The target is a DUF3876 domain-containing protein from Gallionella sp.

Target sequence: MVLMSFSSSANAETPMVNKHLVRLLGKWESPQGAVIFNANRTCVYKGKKYICAIADGAIQIKKRKVVIVFPYRFQNGQLIISDRNISTAYTRVSYPH

Starting minibinder: SLEAVRREARRRIAEAKSLSEEEKEDFRATLDTLFRMAEKDPAAGRRVLRENPSFFTDDPFGKIADLAAKKFKVQFDLARGYAAKEEERRRQ

A model of the two together, with the target as the first chain:
Amino acid sequence: MVLMSFSSSANAETPMVNKHLVRLLGKWESPQGAVIFNANRTCVYKGKKYICAIADGAIQIKKRKVVIVFPYRFQNGQLIISDRNISTAYTRVSYPH
Amino acid sequence: SLEAVRREARRRIAEAKSLSEEEKEDFRATLDTLFRMAEKDPAAGRRVLRENPSFFTDDPFGKIADLAAKKFKVQFDLARGYAAKEEERRRQ
């Protein structure tokens, strides 16, 4: 994904955020809606675009003054995201461009 | 202790004049989520803070973290120092 010659936001040697984001990149769908994770560290969640960061097991989105944290895990090929103790299972429908 | 920090953070959120009621609700939900993660797996709480520390330095998170660090200096100083060392290592 990231080339050694690019000096922008990612290095091949260091960024665990990029490692976790790589696994999430693309579009995922559930009956309740879709979530999209983009390489430029933005995501679309519930129809709104946010700046996001991905830690191991936690999706973090930044609203104006607060950070919201969504635990996540992979189960049976699905992405399970928890929002206020309500878990939604998403299936990948496209990979990043 | 982590519970003492949680109680202080909840009080500060309730008193924050810089936050709308919606922002206070979001912040309380985030606090509850982090506490639940740390209760189930203490390493999970550290990973959230450690892997993206710049997300948690802005107000009001920054002010609450600073207040908690002042009151419980040893526990938060170690956690903040650990997160800073991990971030520096990741950048190098």

All structures and binding changes here are computed predictions, not measurements.

## Variant 1: Phe55→Leu, Lys73→Gly, Gln75→Leu

The binder's loop residue Phe55 rests against target strand residues Ile51, Cys52, Ala53, Gln60, Ile61, Lys62 and Val67. Lys73 and Gln75, in another loop, make no lasting contact. The prediction is a worse binder than the starting design, our initial reference. No reliable binding pose emerges. Leucine may cover too little of this broad patch, though the other mutations could contribute.

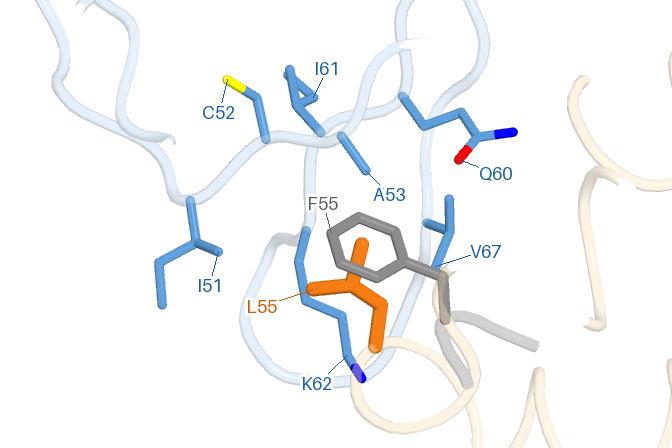
Phe55→Leu (old side chain gray, new orange) overlaid on the earlier pose, with target residues including Ile51, Gln60 and Val67 in blue. Each close-up shows one of several predicted models, with close polar atoms joined by dashes; the description keeps to bonds found in a majority of the models.

## Variant 2: Glu51→Tyr

Glu51, in binder helix 3, touches the target's Ala55 and hydrogen-bonds to its Asp56 backbone. Carrying tyrosine, the binder is probably weaker than the reference. Its placement becomes uncertain, perhaps because a bulky ring cannot reproduce that backbone bond.

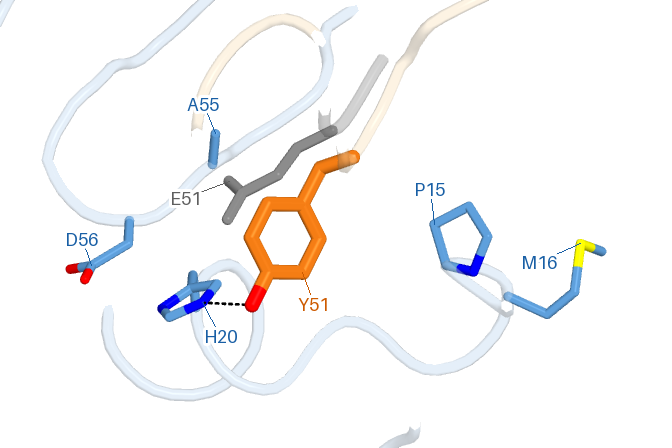
Glu51→Tyr with target His20, Ala55 and Asp56.

## Variant 3: Arg47→Lys, Phe55→Met, Arg89→Asn

The binder's Arg47, in helix 3, packs against target Asp56 and forms a salt bridge with it. Phe55 covers the strand patch, while Arg89 has no stable partner. With these mutations in place, the binder appears to match the reference, which stays. Lys47 keeps the salt bridge, and Met55 reaches the whole patch except Ile51. A long, flexible side chain can apparently stand in for the ring.

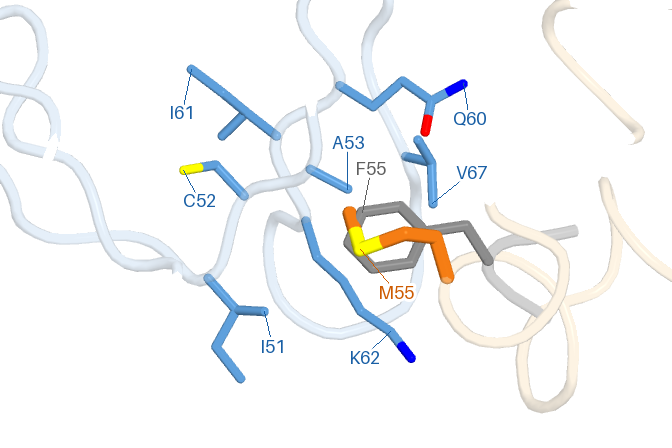
Phe55→Met with target residues including Ile51, Gln60 and Val67.

## Variant 4: Arg47→Val, Arg90→Lys

Arg47 pairs with the target's Asp56, while Arg90, in helix 5, has no regular contact. Together, the mutations produce a predicted loss in binding. The model cannot settle on a pose. Short, uncharged valine cannot form the salt bridge that lysine preserves, making it the likelier cause.

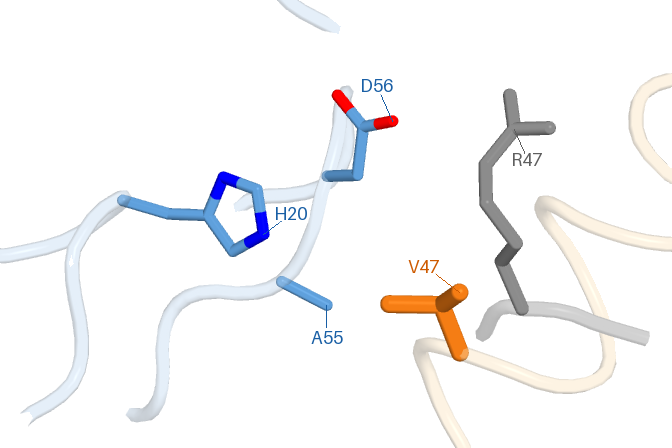
Arg47→Val with target His20, Ala55 and Asp56.

## Variant 5: Ser54→Glu, Phe56→Tyr

Both flank the binder's Phe55. Ser54 has no steady partner, and Phe56 leans on target Gln60 and Val67. For this variant, predicted binding strength grows, and it becomes the reference. Tyr56 keeps the packing and adds a hydrogen bond to Gln60, while Glu54 forms a salt bridge with target Arg41. Either could explain the gain. Elsewhere, the binder's Thr30 now packs against Val67, and its Val48 loses a backbone hydrogen bond to Gln60.

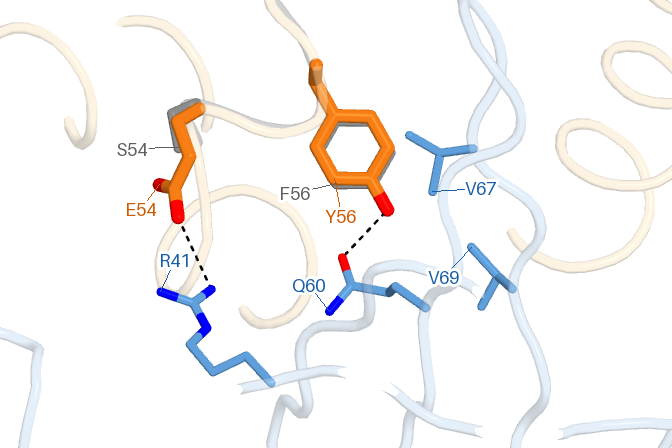
Ser54→Glu and Phe56→Tyr with target Arg41, Gln60, Val67 and Val69.

## Variant 6: Glu23→Leu

Glu23, in binder helix 2, touches target Val66 and, in the starting design, also pairs with Arg64. Leucine gives a far worse binder in the model. No dependable pose remains. The target's Lys63, Arg64 and Lys65 make this region strongly positive, which probably favors an acid over a hydrophobic group.

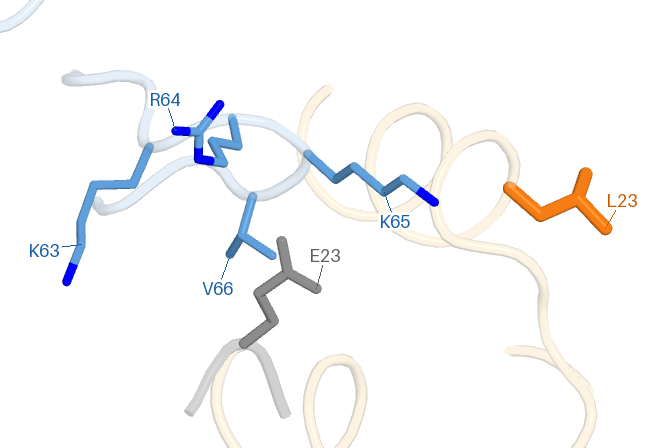
Glu23→Leu overlaid on the earlier pose, with target Lys63, Arg64, Lys65 and Val66.

## Variant 7: Asp26→Tyr, Glu51→Pro

Asp26, in helix 2, forms salt bridges with target Lys63 and Arg84 and touches Ile68. Glu51 contacts the target's Ala55 and Asp56 backbone. Carrying both mutations, the binder is probably much weaker than the reference. Its pose is unresolved. Tyrosine removes the charge pairing, and proline may distort helix 3 as well as removing the hydrogen bond.

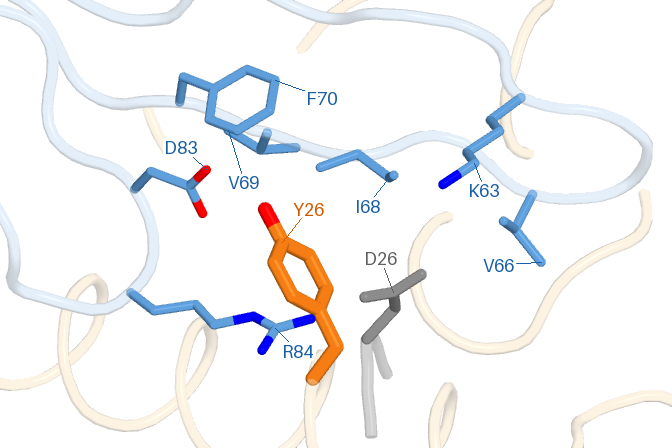
Asp26→Tyr with target residues including Lys63, Ile68 and Arg84.

## Variant 8: Gly45→Phe

Gly45 sits in helix 3 without consistently touching the target. With phenylalanine in place, the modelled binder appears to outbind the reference, and replaces it. Phe45 makes no steady contact either, and the binder's Met37 and Val48 lose their packing on target Pro71 and Gln60, respectively. The contacts don't explain the gain, though replacing glycine may stabilize the helix.

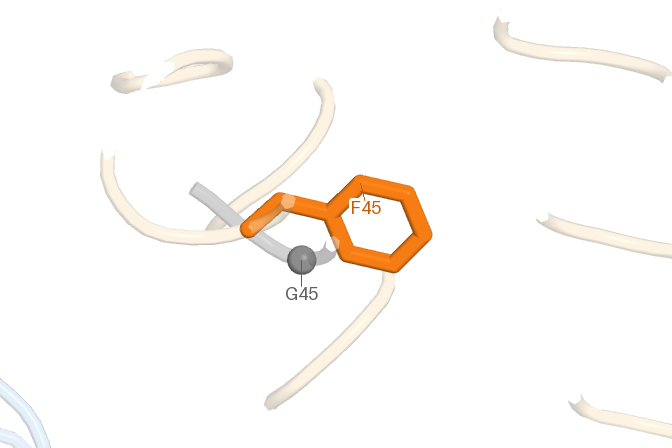
Gly45→Phe, with no target residue near enough to draw.

## Variant 9: Phe27→Tyr, Glu54→Arg

Phe27, in helix 2, just grazes target Val66, and Glu54 pairs with target Arg41. Introduced into the reference, these mutations produce a large predicted loss in binding. No convincing pose is found. Arg54 would turn attraction to Arg41 into repulsion, although the hydroxyl added at position 27 may also fit poorly.

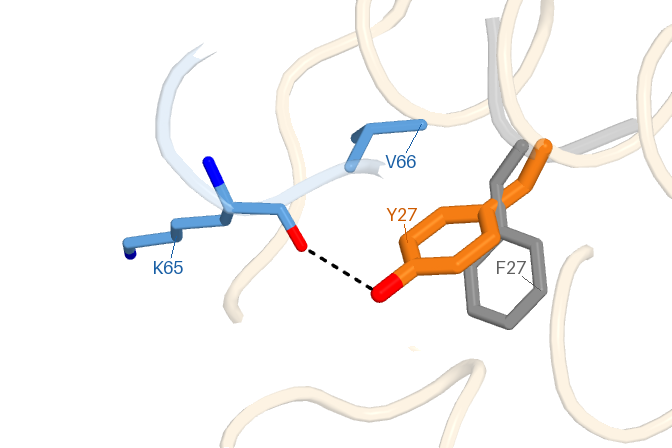
Phe27→Tyr with target Lys65 and Val66.

## Variant 10: Ala29→Gly, Thr57→Ala, Ala65→Ile

Ala29, in helix 2, touches target Arg84. Thr57 in a loop and Ala65 in helix 4 have no lasting partners. Computed binding strength grows, making this the reference. Gly29 gives up the Arg84 contact, and neither Ala57 nor Ile65 gains any. The benefit may lie within the binder's fold, but the contacts leave it unexplained.

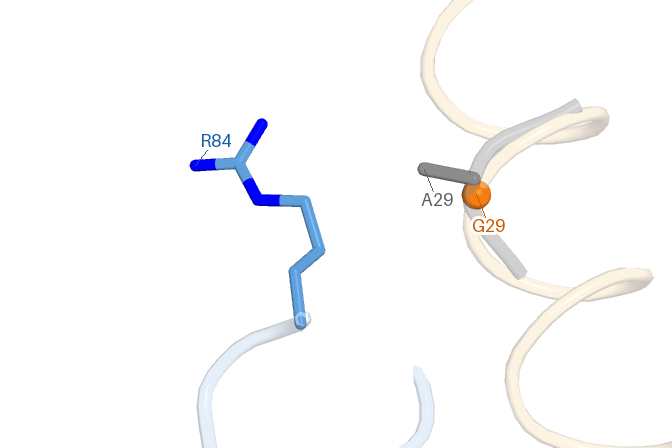
Ala29→Gly with target Arg84.

## Variant 11: Gly62→Ala

The binder's Gly62, in helix 4, has no stable target contact. The predicted result is a far worse binder. Ala62 has no partner either, but binder Glu54 and Asp58 lose their salt bridges to target Arg41 and Lys62. The binder's Ser18 loses its backbone hydrogen bond to Arg64, while its Glu51 regains the one to Asp56. In this setting, the added methyl may shift the neighboring loop.

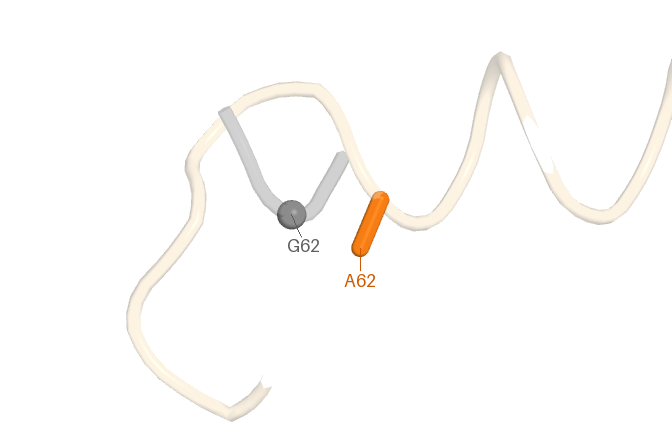
Gly62→Ala, with no target residue close enough to show.

## Variant 12: Glu23→His, Leu34→Phe, Phe55→Val

Glu23 pairs with target Arg64 and touches Val66, and Leu34 in helix 2 meets Val69. Phe55 covers its patch, with a backbone hydrogen bond to target Lys62. Carrying these mutations, the binder is probably much weaker than the reference. The model cannot place it reliably. Histidine removes the negative charge, phenylalanine may crowd Val69, and valine likely underfills the patch.

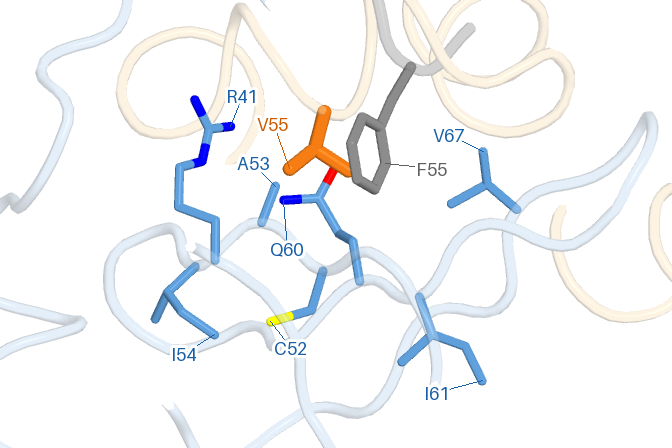
Phe55→Val overlaid on the earlier pose, with target residues including Ala53, Gln60 and Val67.

## Variant 13: Ser18→Gly, Lys40→Arg

Loop residue Ser18 makes a backbone hydrogen bond to target Arg64, while Lys40 in helix 2 makes no steady contact. With both mutations in place, the binder appears to match the reference in the model and is not carried forward. Gly18 keeps the bond, suggesting the serine side chain is dispensable. Arg40 finds no partner, and the binder's Glu51 again bonds to the target's Asp56 backbone.

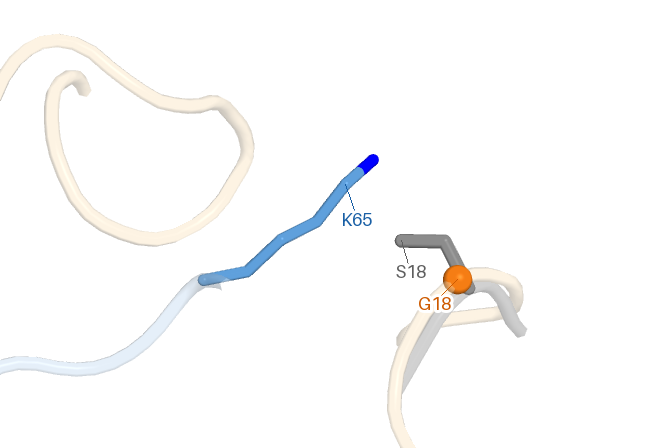
Ser18→Gly with target Lys65.

## Variant 14: Gly62→Ala, Lys71→Pro, Lys73→Gly, Ala84→Val

These positions span helix 4, the following loop and helix 5, and none holds a steady target contact. Together, the mutations produce a predicted gain in binding and enter the reference. They add no contacts, and Glu54 loses its salt bridge to target Arg41. Since Gly62→Ala fares so poorly alone, its companions may reshape the binder to accommodate it, though the contacts don't show how.

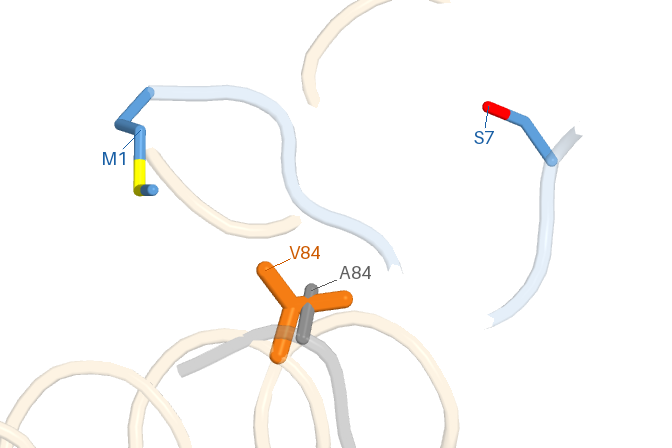
Ala84→Val with target Met1 and Ser7.

## Variant 15: Tyr56→Arg

Tyr56 packs against target Gln60 and Val67 and hydrogen-bonds to Gln60. With arginine, predicted binding strength shrinks sharply. Arg56 holds none of these contacts. The binder's Asp58 also loses its salt bridge to target Lys62, although Lys85 no longer sits near that like charge. The site seems to need a ring, which both phenylalanine and tyrosine supply.

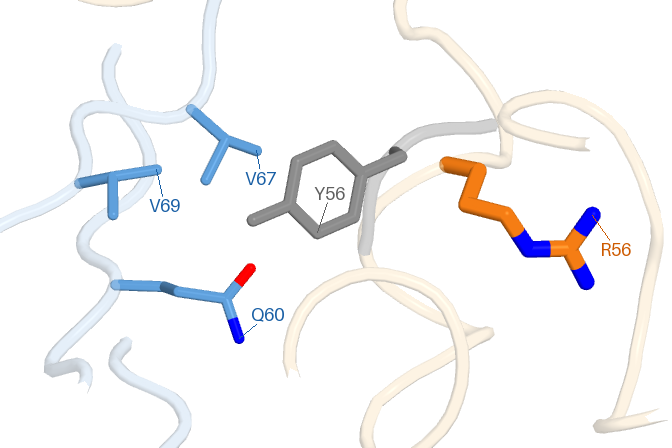
Tyr56→Arg with target Gln60, Val67 and Val69.

## Variant 16: Glu23→Arg, Phe27→Asn, Arg47→Ala

Glu23 pairs with target Arg64, Phe27 rests on Val66, and Arg47 lies against Asp56. The prediction is a far worse binder. No trustworthy pose emerges. Arg23 would face a positive loop, Asn27 offers little hydrophobic surface, and Ala47 is probably too short to reach Asp56. Any of these could contribute.

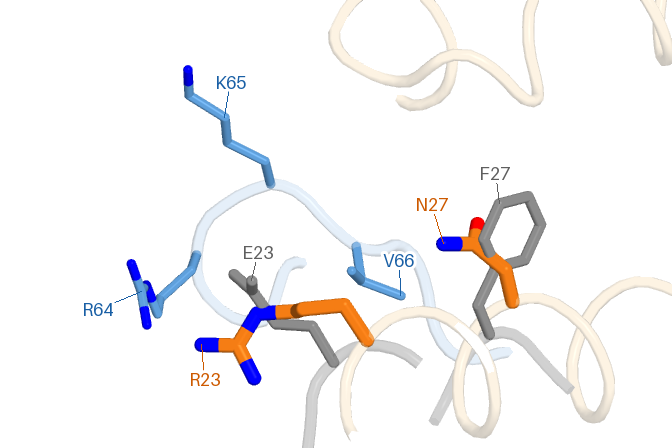
Glu23→Arg and Phe27→Asn with target Arg64, Lys65 and Val66.

## What this target wants

The best design is variant 14, which also carries the mutations from variants 5, 8 and 10. It is predicted to bind far better than the start, with a confidently modelled interface.

Final sequence: SLEAVRREARRRIAEAKSLSEEEKEDFRGTLDTLFRMAEKDPAAFRRVLRENPEFYADDPFAKIIDLAAKPFGVQFDLARGYAVKEEERRRQ

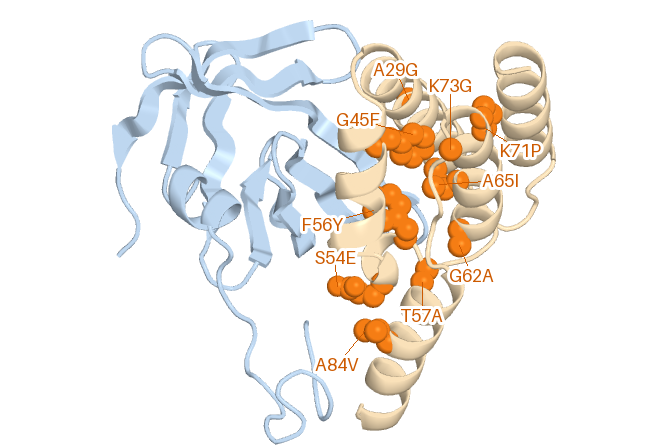
The final complex, with the target pale blue, the binder pale orange and side chains that differ from the start as orange spheres.

The predictions favor a large hydrophobic side chain at binder position 55, phenylalanine or possibly methionine, over the target strands around Ala53, Ile61 and Val67. Position 56 suits an aromatic ring, with tyrosine also bonding to Gln60. The binder's Phe27, Thr30, Thr33, Leu34, Met37 and Phe61 extend the interface across target Val66, Val67, Val69 and Pro71.

Around this core, the model favors acids at binder positions 22, 23, 26 and 58, facing target Lys63, Arg64, Arg84 and Lys62. Near the target's Ala55 and Asp56, it prefers glutamate at 51 and a long, positive side chain at 47.

The predictions argue against losing the acid at 23 and against tyrosine at 51 or arginine at 56. Leucine or valine at 55, arginine at 54 and tyrosine at 26 also look risky, though each appears only alongside other mutations. Positions without target contacts matter too, as Phe45 shows, and Ala62 is favored only in combination.